A binder for this site on an SRPBCC family protein from Nitrogeniibacter mangrovi faces a mixed chemical problem. Small and nonpolar residues on helices and loops lie among charged ones, so it must cover greasy surface without leaving polar groups stranded away from water.

Target sequence: MTFSRIAKAGAALACAGFALGASAAGTLSVDASTLLKAPPAAVWHTVGNFGDLNWHPVIASTEIIKGKAGHAGATRKLTTQDGAVIVEEELSQDNAHRKYAYRIVESPLPVTDYVSELEVTPEGKGSRVSWRSHFKAKEGVSDADAHDAIAGIYSAGFEALQKQFAPAGH

Starting binder, a 70-residue minibinder: DDEDFLKYVRFQPLLIYVQFLLRDEDSPETKRITYTAKDGRVYEVTFRASGRVDGDRKTVEVEVRIRRIQ

Modelled complex:
């Protein structure tokens, strides 16, 4: 895969806000967010479709294999750019508040019991995209390494959104 | 288990590749993770990313080394 060199503008902003966290004994969390200069409806149009995660740079394709996207029980098969498979189930969708929750059914990530929520809220003249999860490290993997695996996925997604929603030269 | 960890080892280069391209960095980057098997074997996995510029395009290579350290 070959990409054009990207200028320094739009580098990882508030994405460095991840921290090693635990909310219960043996449970880890990531709570990360980024500020975008686009209105919440425009951002939600991109990120709020459980049936389309192709905006994330790791993902090559999204297929709904059970149920209907936007409803609890919908199941998506994600294929990564290198051919790995991630299967996820939607737990809830709230379009009025621009959030949905999901869990991992199958993935190469070093976590178990993963549940997450993606949310878009108004902030100033723009939007904040928040991505939060709770999970455990798989056996043999440190809490720090499991945390960093999930934080890395969110950071890559946020950097891509920053580029997509970057203002034109005004 | 070992099989699950190897799936992560095979996935990790893609994430590093994407992050390297998005961060507008050319400097080499090394990441290390550790796996402890149930029988007490400990592995260190090192990922080394480096970029090369060809005109307006950046090529990224990710080298993976697995070493038993215990």

All structures and outcomes here are computed, not measured, and real binding may differ. Each step mutates the parent, the best binder so far. Residues are the binder's unless assigned to the target.

## Step 1

Helix residue Leu14 rests on target Thr80, Gln81 and Asp82. Asp24 and Lys58 graze the target's N-terminal region, and Asp26 has no steady contact. What follows from alanine in place of Leu14, leucine in place of Asp24, serine in place of Asp26 and valine in place of Lys58?

Prediction: The modelled interaction gets much weaker. The binder shifts, and Ala14 reaches only target Asp82. Lost nonpolar coverage may contribute, though the mutations cannot be separated.

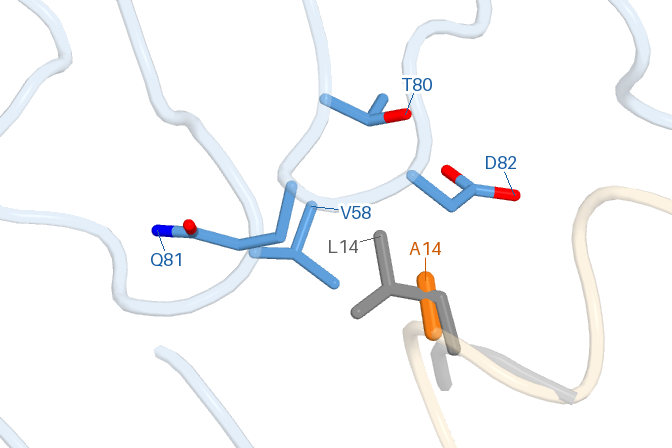
Alanine in place of Leu14 near target Thr80, Gln81 and Asp82, with the old side chain gray, the new orange and target residues blue. The close-ups each come from a single predicted structure, whose polar contacts are dashed; only those that persist from model to model count as bonds in the text.

## Step 2

Gln12, in the helix, makes no lasting target contact. What does methionine in place of Gln12 do?

Prediction: It is predicted to be advantageous, and this design becomes the parent. The pose moves and Tyr17 leaves target Phe3. Met12 has no steady partner either, so contacts do not explain the gain.

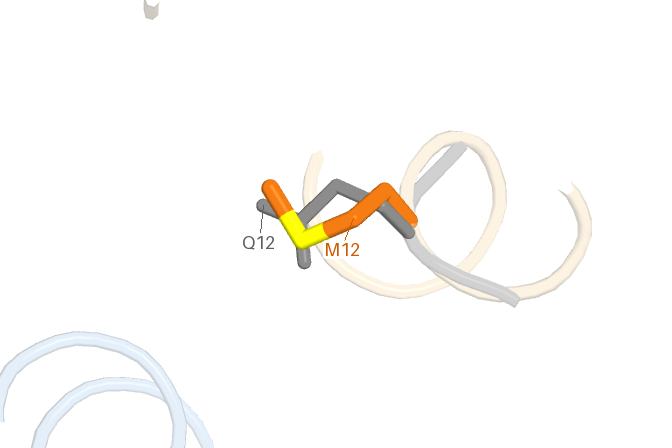
Methionine in place of Gln12, with no target residue close enough to draw.

## Step 3

In the helix, Arg10 brushes target Asp82, Phe11 lies against target Val58, Thr80, Pro108, Leu109 and Ile153, and Leu15 covers target Gly152 and Ile153. Asp24 has no partner. How does the binder fare with glutamine in place of Arg10, tryptophan in place of Phe11, isoleucine in place of Leu15 and arginine in place of Asp24?

Prediction: A large predicted loss follows, with no reliable pose. Tryptophan may crowd the nonpolar patch, and beta-branched isoleucine may fit the helix less well.

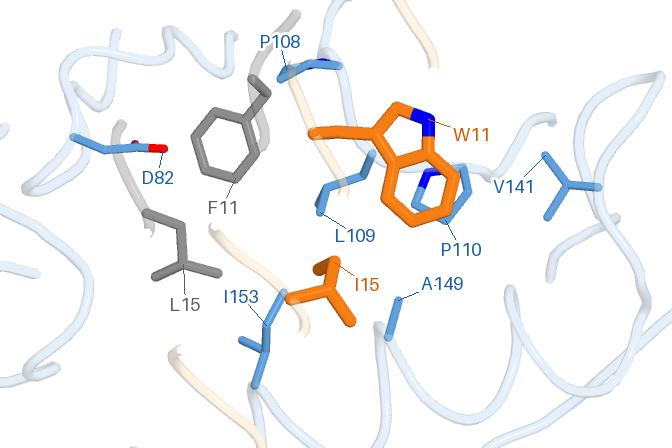
Tryptophan in place of Phe11 and isoleucine in place of Leu15, near target Pro108, Leu109 and Ile153.

## Step 4

Strand residue Thr36 hydrogen-bonds to target Gly140, backbone to backbone. What about arginine in place of Thr36?

Prediction: It is predicted to be neutral, and the parent stays. The pose shifts and Phe5 leaves target Val141, but the hydrogen bond survives, presumably because it uses no side-chain atoms.

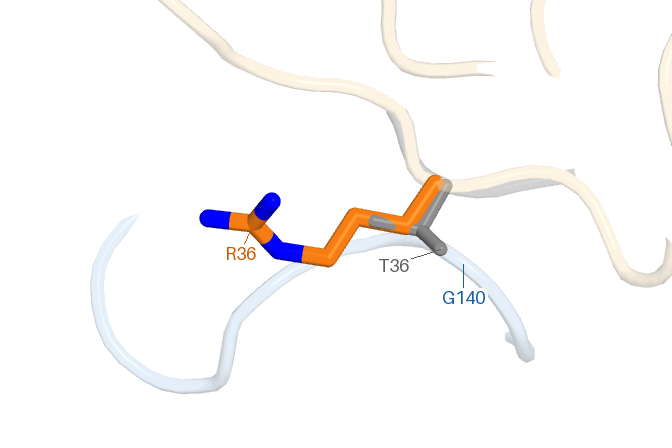
Arginine in place of Thr36, beside target Gly140.

## Step 5

Along the helix, Phe5 meets target Val141, Tyr8 target Pro110 and Ala149, and Leu14 target Gln81 and Asp82, while Arg23 grazes target Glu159. What comes of lysine in place of Phe5, aspartate in place of Tyr8, serine in place of Leu14 and lysine in place of Arg23?

Prediction: The set is predicted to be very damaging, and the binder's placement becomes uncertain. Making the helix face this polar probably removes hydrophobic packing.

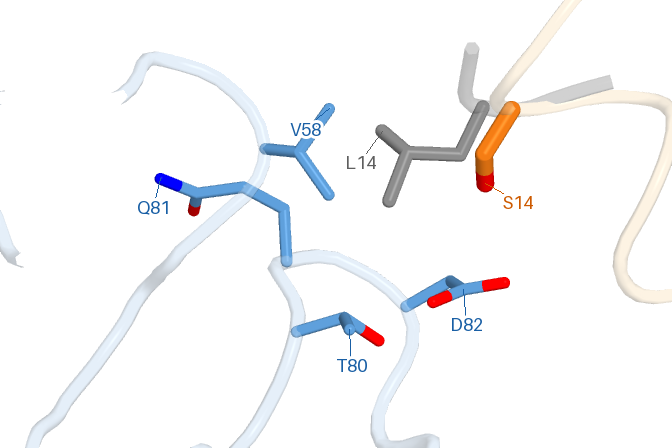
Serine in place of Leu14, overlaid on the parent's pose near target Thr80, Gln81 and Asp82.

## Step 6

Phe5 contacts target Val141, whereas loop residues Asp24 and Arg57 and strand residue Glu44 have no steady partners. What happens with leucine in place of Phe5, glycine in place of Asp24, arginine in place of Glu44 and aspartate in place of Arg57?

Prediction: The modelled interaction weakens sharply. No new residue holds a contact. In the shifted pose Tyr8 leaves target Ala149, while Leu22 gains target Ala160 and Tyr35 target Val141. These exchanges give no clear cause.

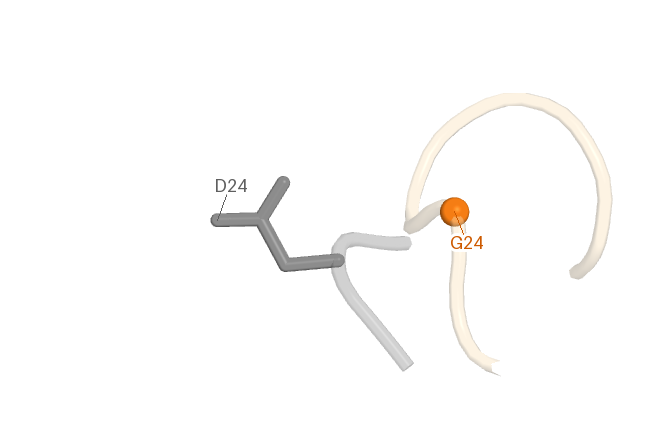
Glycine in place of Asp24, with the parent overlaid on the new pose and no target residue nearby.

## Step 7

Helix residue Leu21 has no regular target contact. What is the effect of glutamine in place of Leu21?

Prediction: The mutation is predicted to be tolerated, without gain. Although the pose moves, Gln21 also stays clear of the target, which may explain why polarity matters little here.

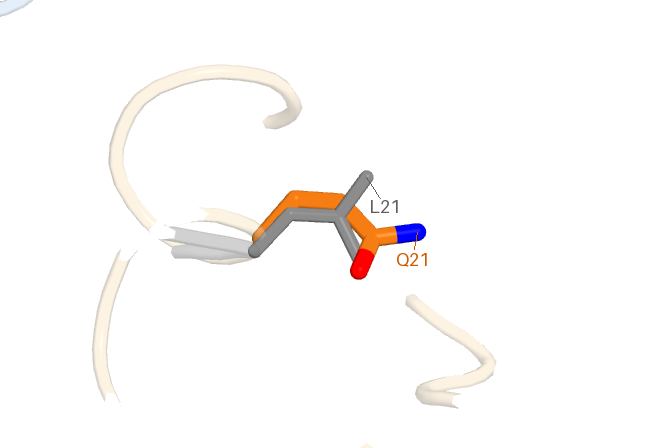
Glutamine in place of Leu21, with no target residue within drawing range.

## Step 8

Leu14 meets target Gln81 and Asp82, Leu22 target Ala156, Glu159 and Lys163, and Arg23 just reaches target Glu159. Thr34 makes a backbone hydrogen bond with target Asp145. What results from lysine in place of Leu14, methionine in place of Leu22, leucine in place of Arg23 and arginine in place of Thr34?

Prediction: The combination is predicted to be strongly deleterious and yields no dependable pose. Lysine might seem suited to target Asp82, but its charge may be costly if partly buried. No single cause is isolated.

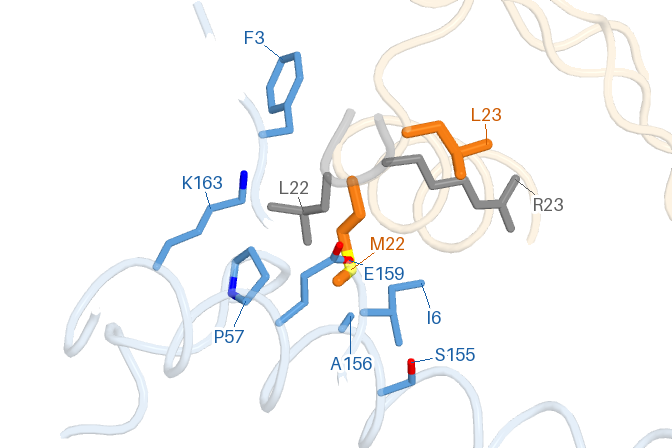
Methionine in place of Leu22 and leucine in place of Arg23, overlaid on the parent's pose near target Ala156, Glu159 and Lys163.

## Step 9

Strand residue Tyr35 lies against target Gly140. How does valine in place of Tyr35 fare?

Prediction: This mutation alone brings a large predicted loss, leaving the pose unresolved. A broad ring can lie over the backbone that glycine exposes, and valine is probably too short. The ring may also support the binder's fold.

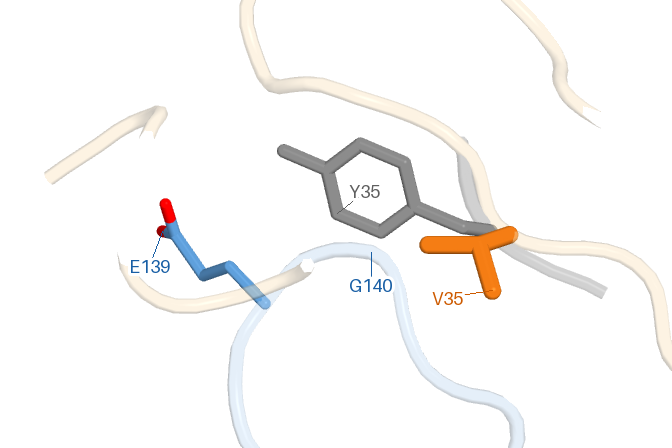
Valine in place of Tyr35, near target Glu139 and Gly140.

## Step 10

Helix residue Gln19 hydrogen-bonds to the backbone of target Gly152, while Ala37, Arg57 and Arg68 lack steady contacts. What follows from leucine in place of Gln19, lysine in place of Ala37, glycine in place of Arg57 and glutamate in place of Arg68?

Prediction: The modelled interaction gets stronger, and the new parent carries all four mutations. Only Leu19 among them contacts the target, covering its Gly152, Ser155 and Ala156. Such small residues plausibly welcome a nonpolar cover, though leucine's share is not isolated. As the pose shifts, Lys31 forms a salt bridge with target Asp148, Tyr8 and Tyr35 take over target Val141 from Phe5, and Tyr8 leaves target Ala149.

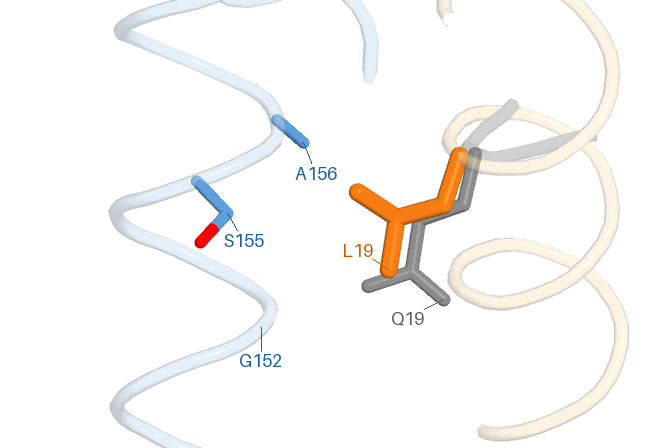
Leucine in place of Gln19, near target Gly152, Ser155 and Ala156.

## Step 11

Phe11 sits on the patch around target Leu109, and Val18 on target Pro57 and Val58. On the strand, Ile33 meets target Asp145 and Thr36 bonds to target Gly140. What about tryptophan in place of Phe11, leucine in place of Val18, histidine in place of Ile33 and leucine in place of Thr36?

Prediction: Together they are predicted to be highly damaging, and no pose can be trusted. As in step 3, extra bulk may be the trouble, but tryptophan is never tested alone.

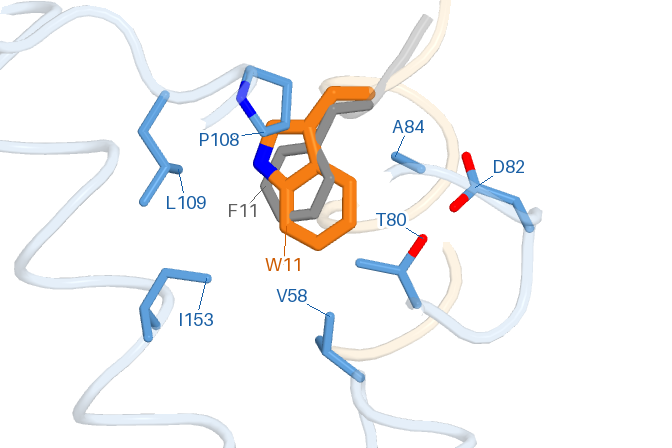
Tryptophan in place of Phe11, overlaid on the parent's pose near target Thr80, Pro108, Leu109 and Ile153.

## Step 12

Thr36 still shares a backbone hydrogen bond with target Gly140. What does arginine in place of Thr36 do in this parent?

Prediction: The modelled interaction is about unchanged, and threonine stays. The backbone bond persists. Arg23 loses its salt bridge with target Glu159, suggesting that this pairing is dispensable.

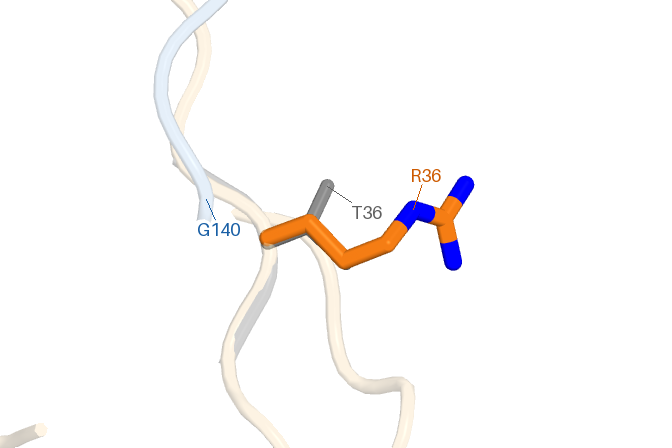
Arginine in place of Thr36 beside target Gly140, with the parent overlaid on the new pose.

## Step 13

Tyr8 touches target Pro110 and Val141, Phe11 the patch around target Leu109, Val18 target Pro57 and Val58, and loop residue Lys38 target Glu139. What comes of lysine in place of Tyr8, glutamate in place of Phe11, tyrosine in place of Val18 and serine in place of Lys38?

Prediction: The predicted loss is large, with no credible placement. Charges facing nonpolar surface would shed water for little return, a likely contributor.

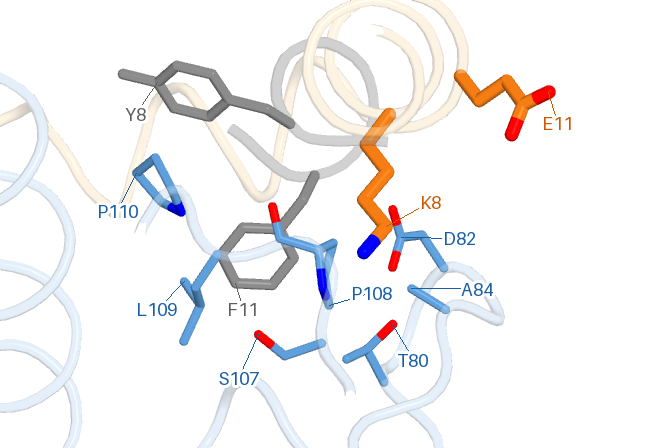
Glutamate in place of Phe11 and lysine in place of Tyr8, overlaid on the parent's pose near target Pro108, Leu109 and Pro110.

## Step 14

Lys7 rests on target Pro108, Tyr8 on target Pro110 and Val141, and Leu15 on target Gly152 and Ile153. Arg23 pairs with target Glu159. What happens with tryptophan in place of Lys7, phenylalanine in place of Tyr8, tyrosine in place of Leu15 and histidine in place of Arg23?

Prediction: The modelled interaction becomes far weaker and the pose unreliable. Tyrosine may not fit where the helices approach closely at target Gly152, though the other mutations could matter too.

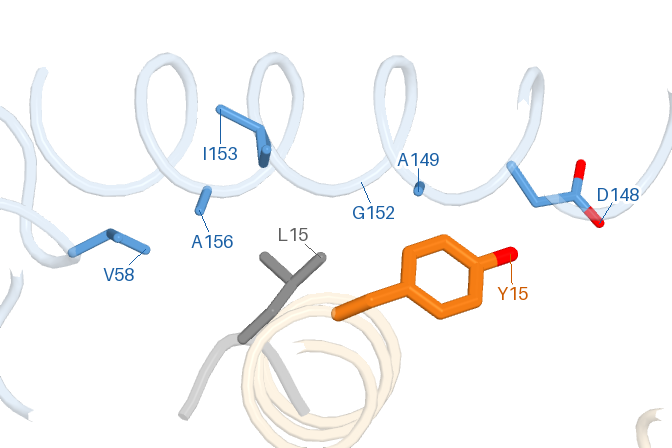
Tyrosine in place of Leu15, near target Ala149, Gly152 and Ile153.

## Step 15

Arg48, on the second strand, holds no target contact. What is the effect of threonine in place of Arg48?

Prediction: It is predicted to be neutral and is not kept. Thr48 likewise has no partner, and threonine generally suits strands.

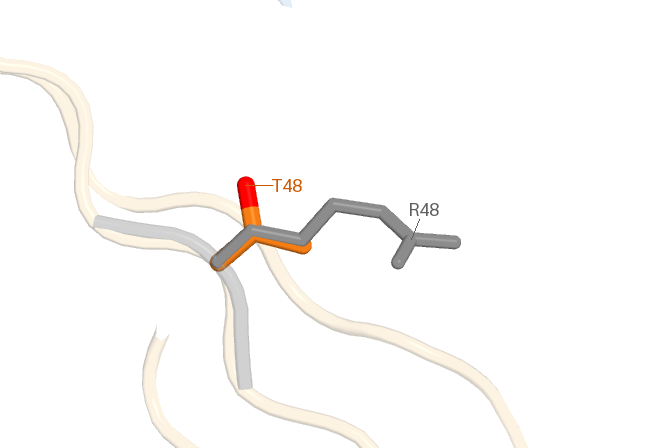
Threonine in place of Arg48, with the parent overlaid on the new pose and no target residue nearby.

## Step 16

Arg10 skims target Asp82, Val18 covers target Pro57 and Val58, Thr36 bonds to target Gly140, and Lys38 meets target Glu139. What results from lysine in place of Arg10, glutamate in place of Val18, aspartate in place of Thr36 and alanine in place of Lys38?

Prediction: These are predicted to be severely deleterious, leaving no convincing pose. Glu18 would press a charge against nonpolar residues, and Asp36 might repel target Glu139.

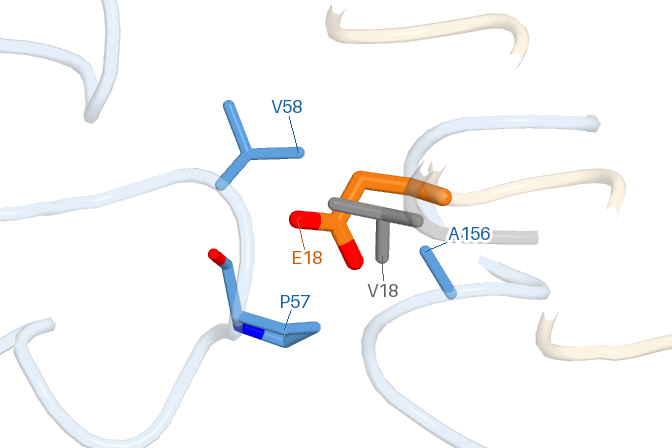
Glutamate in place of Val18, overlaid on the parent's pose near target Pro57, Val58 and Ala156.

## Step 17

Arg10 makes only glancing contact with target Asp82. How does serine in place of Arg10 fare?

Prediction: It is predicted to be tolerated but no better, so the parent stays. Ser10 also grazes target Asp82, suggesting that the charge adds little.

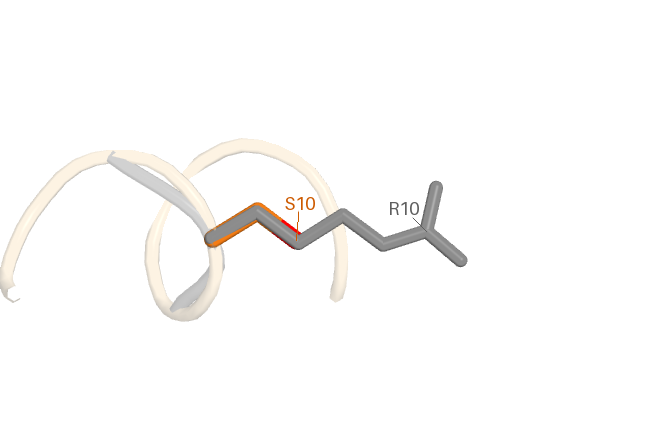
Serine in place of Arg10, with the parent overlaid on the new pose and no target residue drawn.

## What this target wants

The best design comes from step 10 and carries Met12, Leu19, Lys37, Gly57 and Glu68. Its interface is modelled with confidence, and its predicted gain over the start is large.

Final binder: DDEDFLKYVRFMPLLIYVLFLLRDEDSPETKRITYTKKDGRVYEVTFRASGRVDGDGKTVEVEVRIREIQ

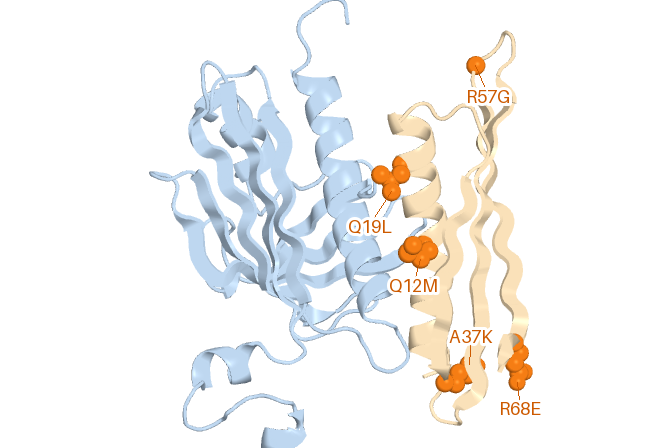
The final complex, with the target pale blue, the binder pale orange and side chains that differ from the start as orange spheres.

The predictions favor a largely nonpolar helix face: aromatic Tyr8 and Phe11 over the target's Pro108 to Pro110 loop, compact Val18 on target Pro57 and Val58, Leu14 by target Gln81 and Asp82, and Leu15, Leu19 and Leu22 along the target helix from Gly152 to Lys163. Met12 helps for reasons unexplained.

On the strand, they favor the Tyr35 ring over target Gly140 and Val141, flanked by backbone hydrogen bonds from Thr34 and Thr36. Asp4, Arg23 and Lys31 form salt bridges with target Lys138, Glu159 and Asp148, although none is shown to be essential. Positions 10, 21, 36 and 48 each tolerate a different polar side chain.

The clearest thing to avoid is shrinking Tyr35 to valine. On the weaker evidence of grouped mutations, the predictions also disfavor charging, shortening or enlarging the helix's nonpolar contact residues.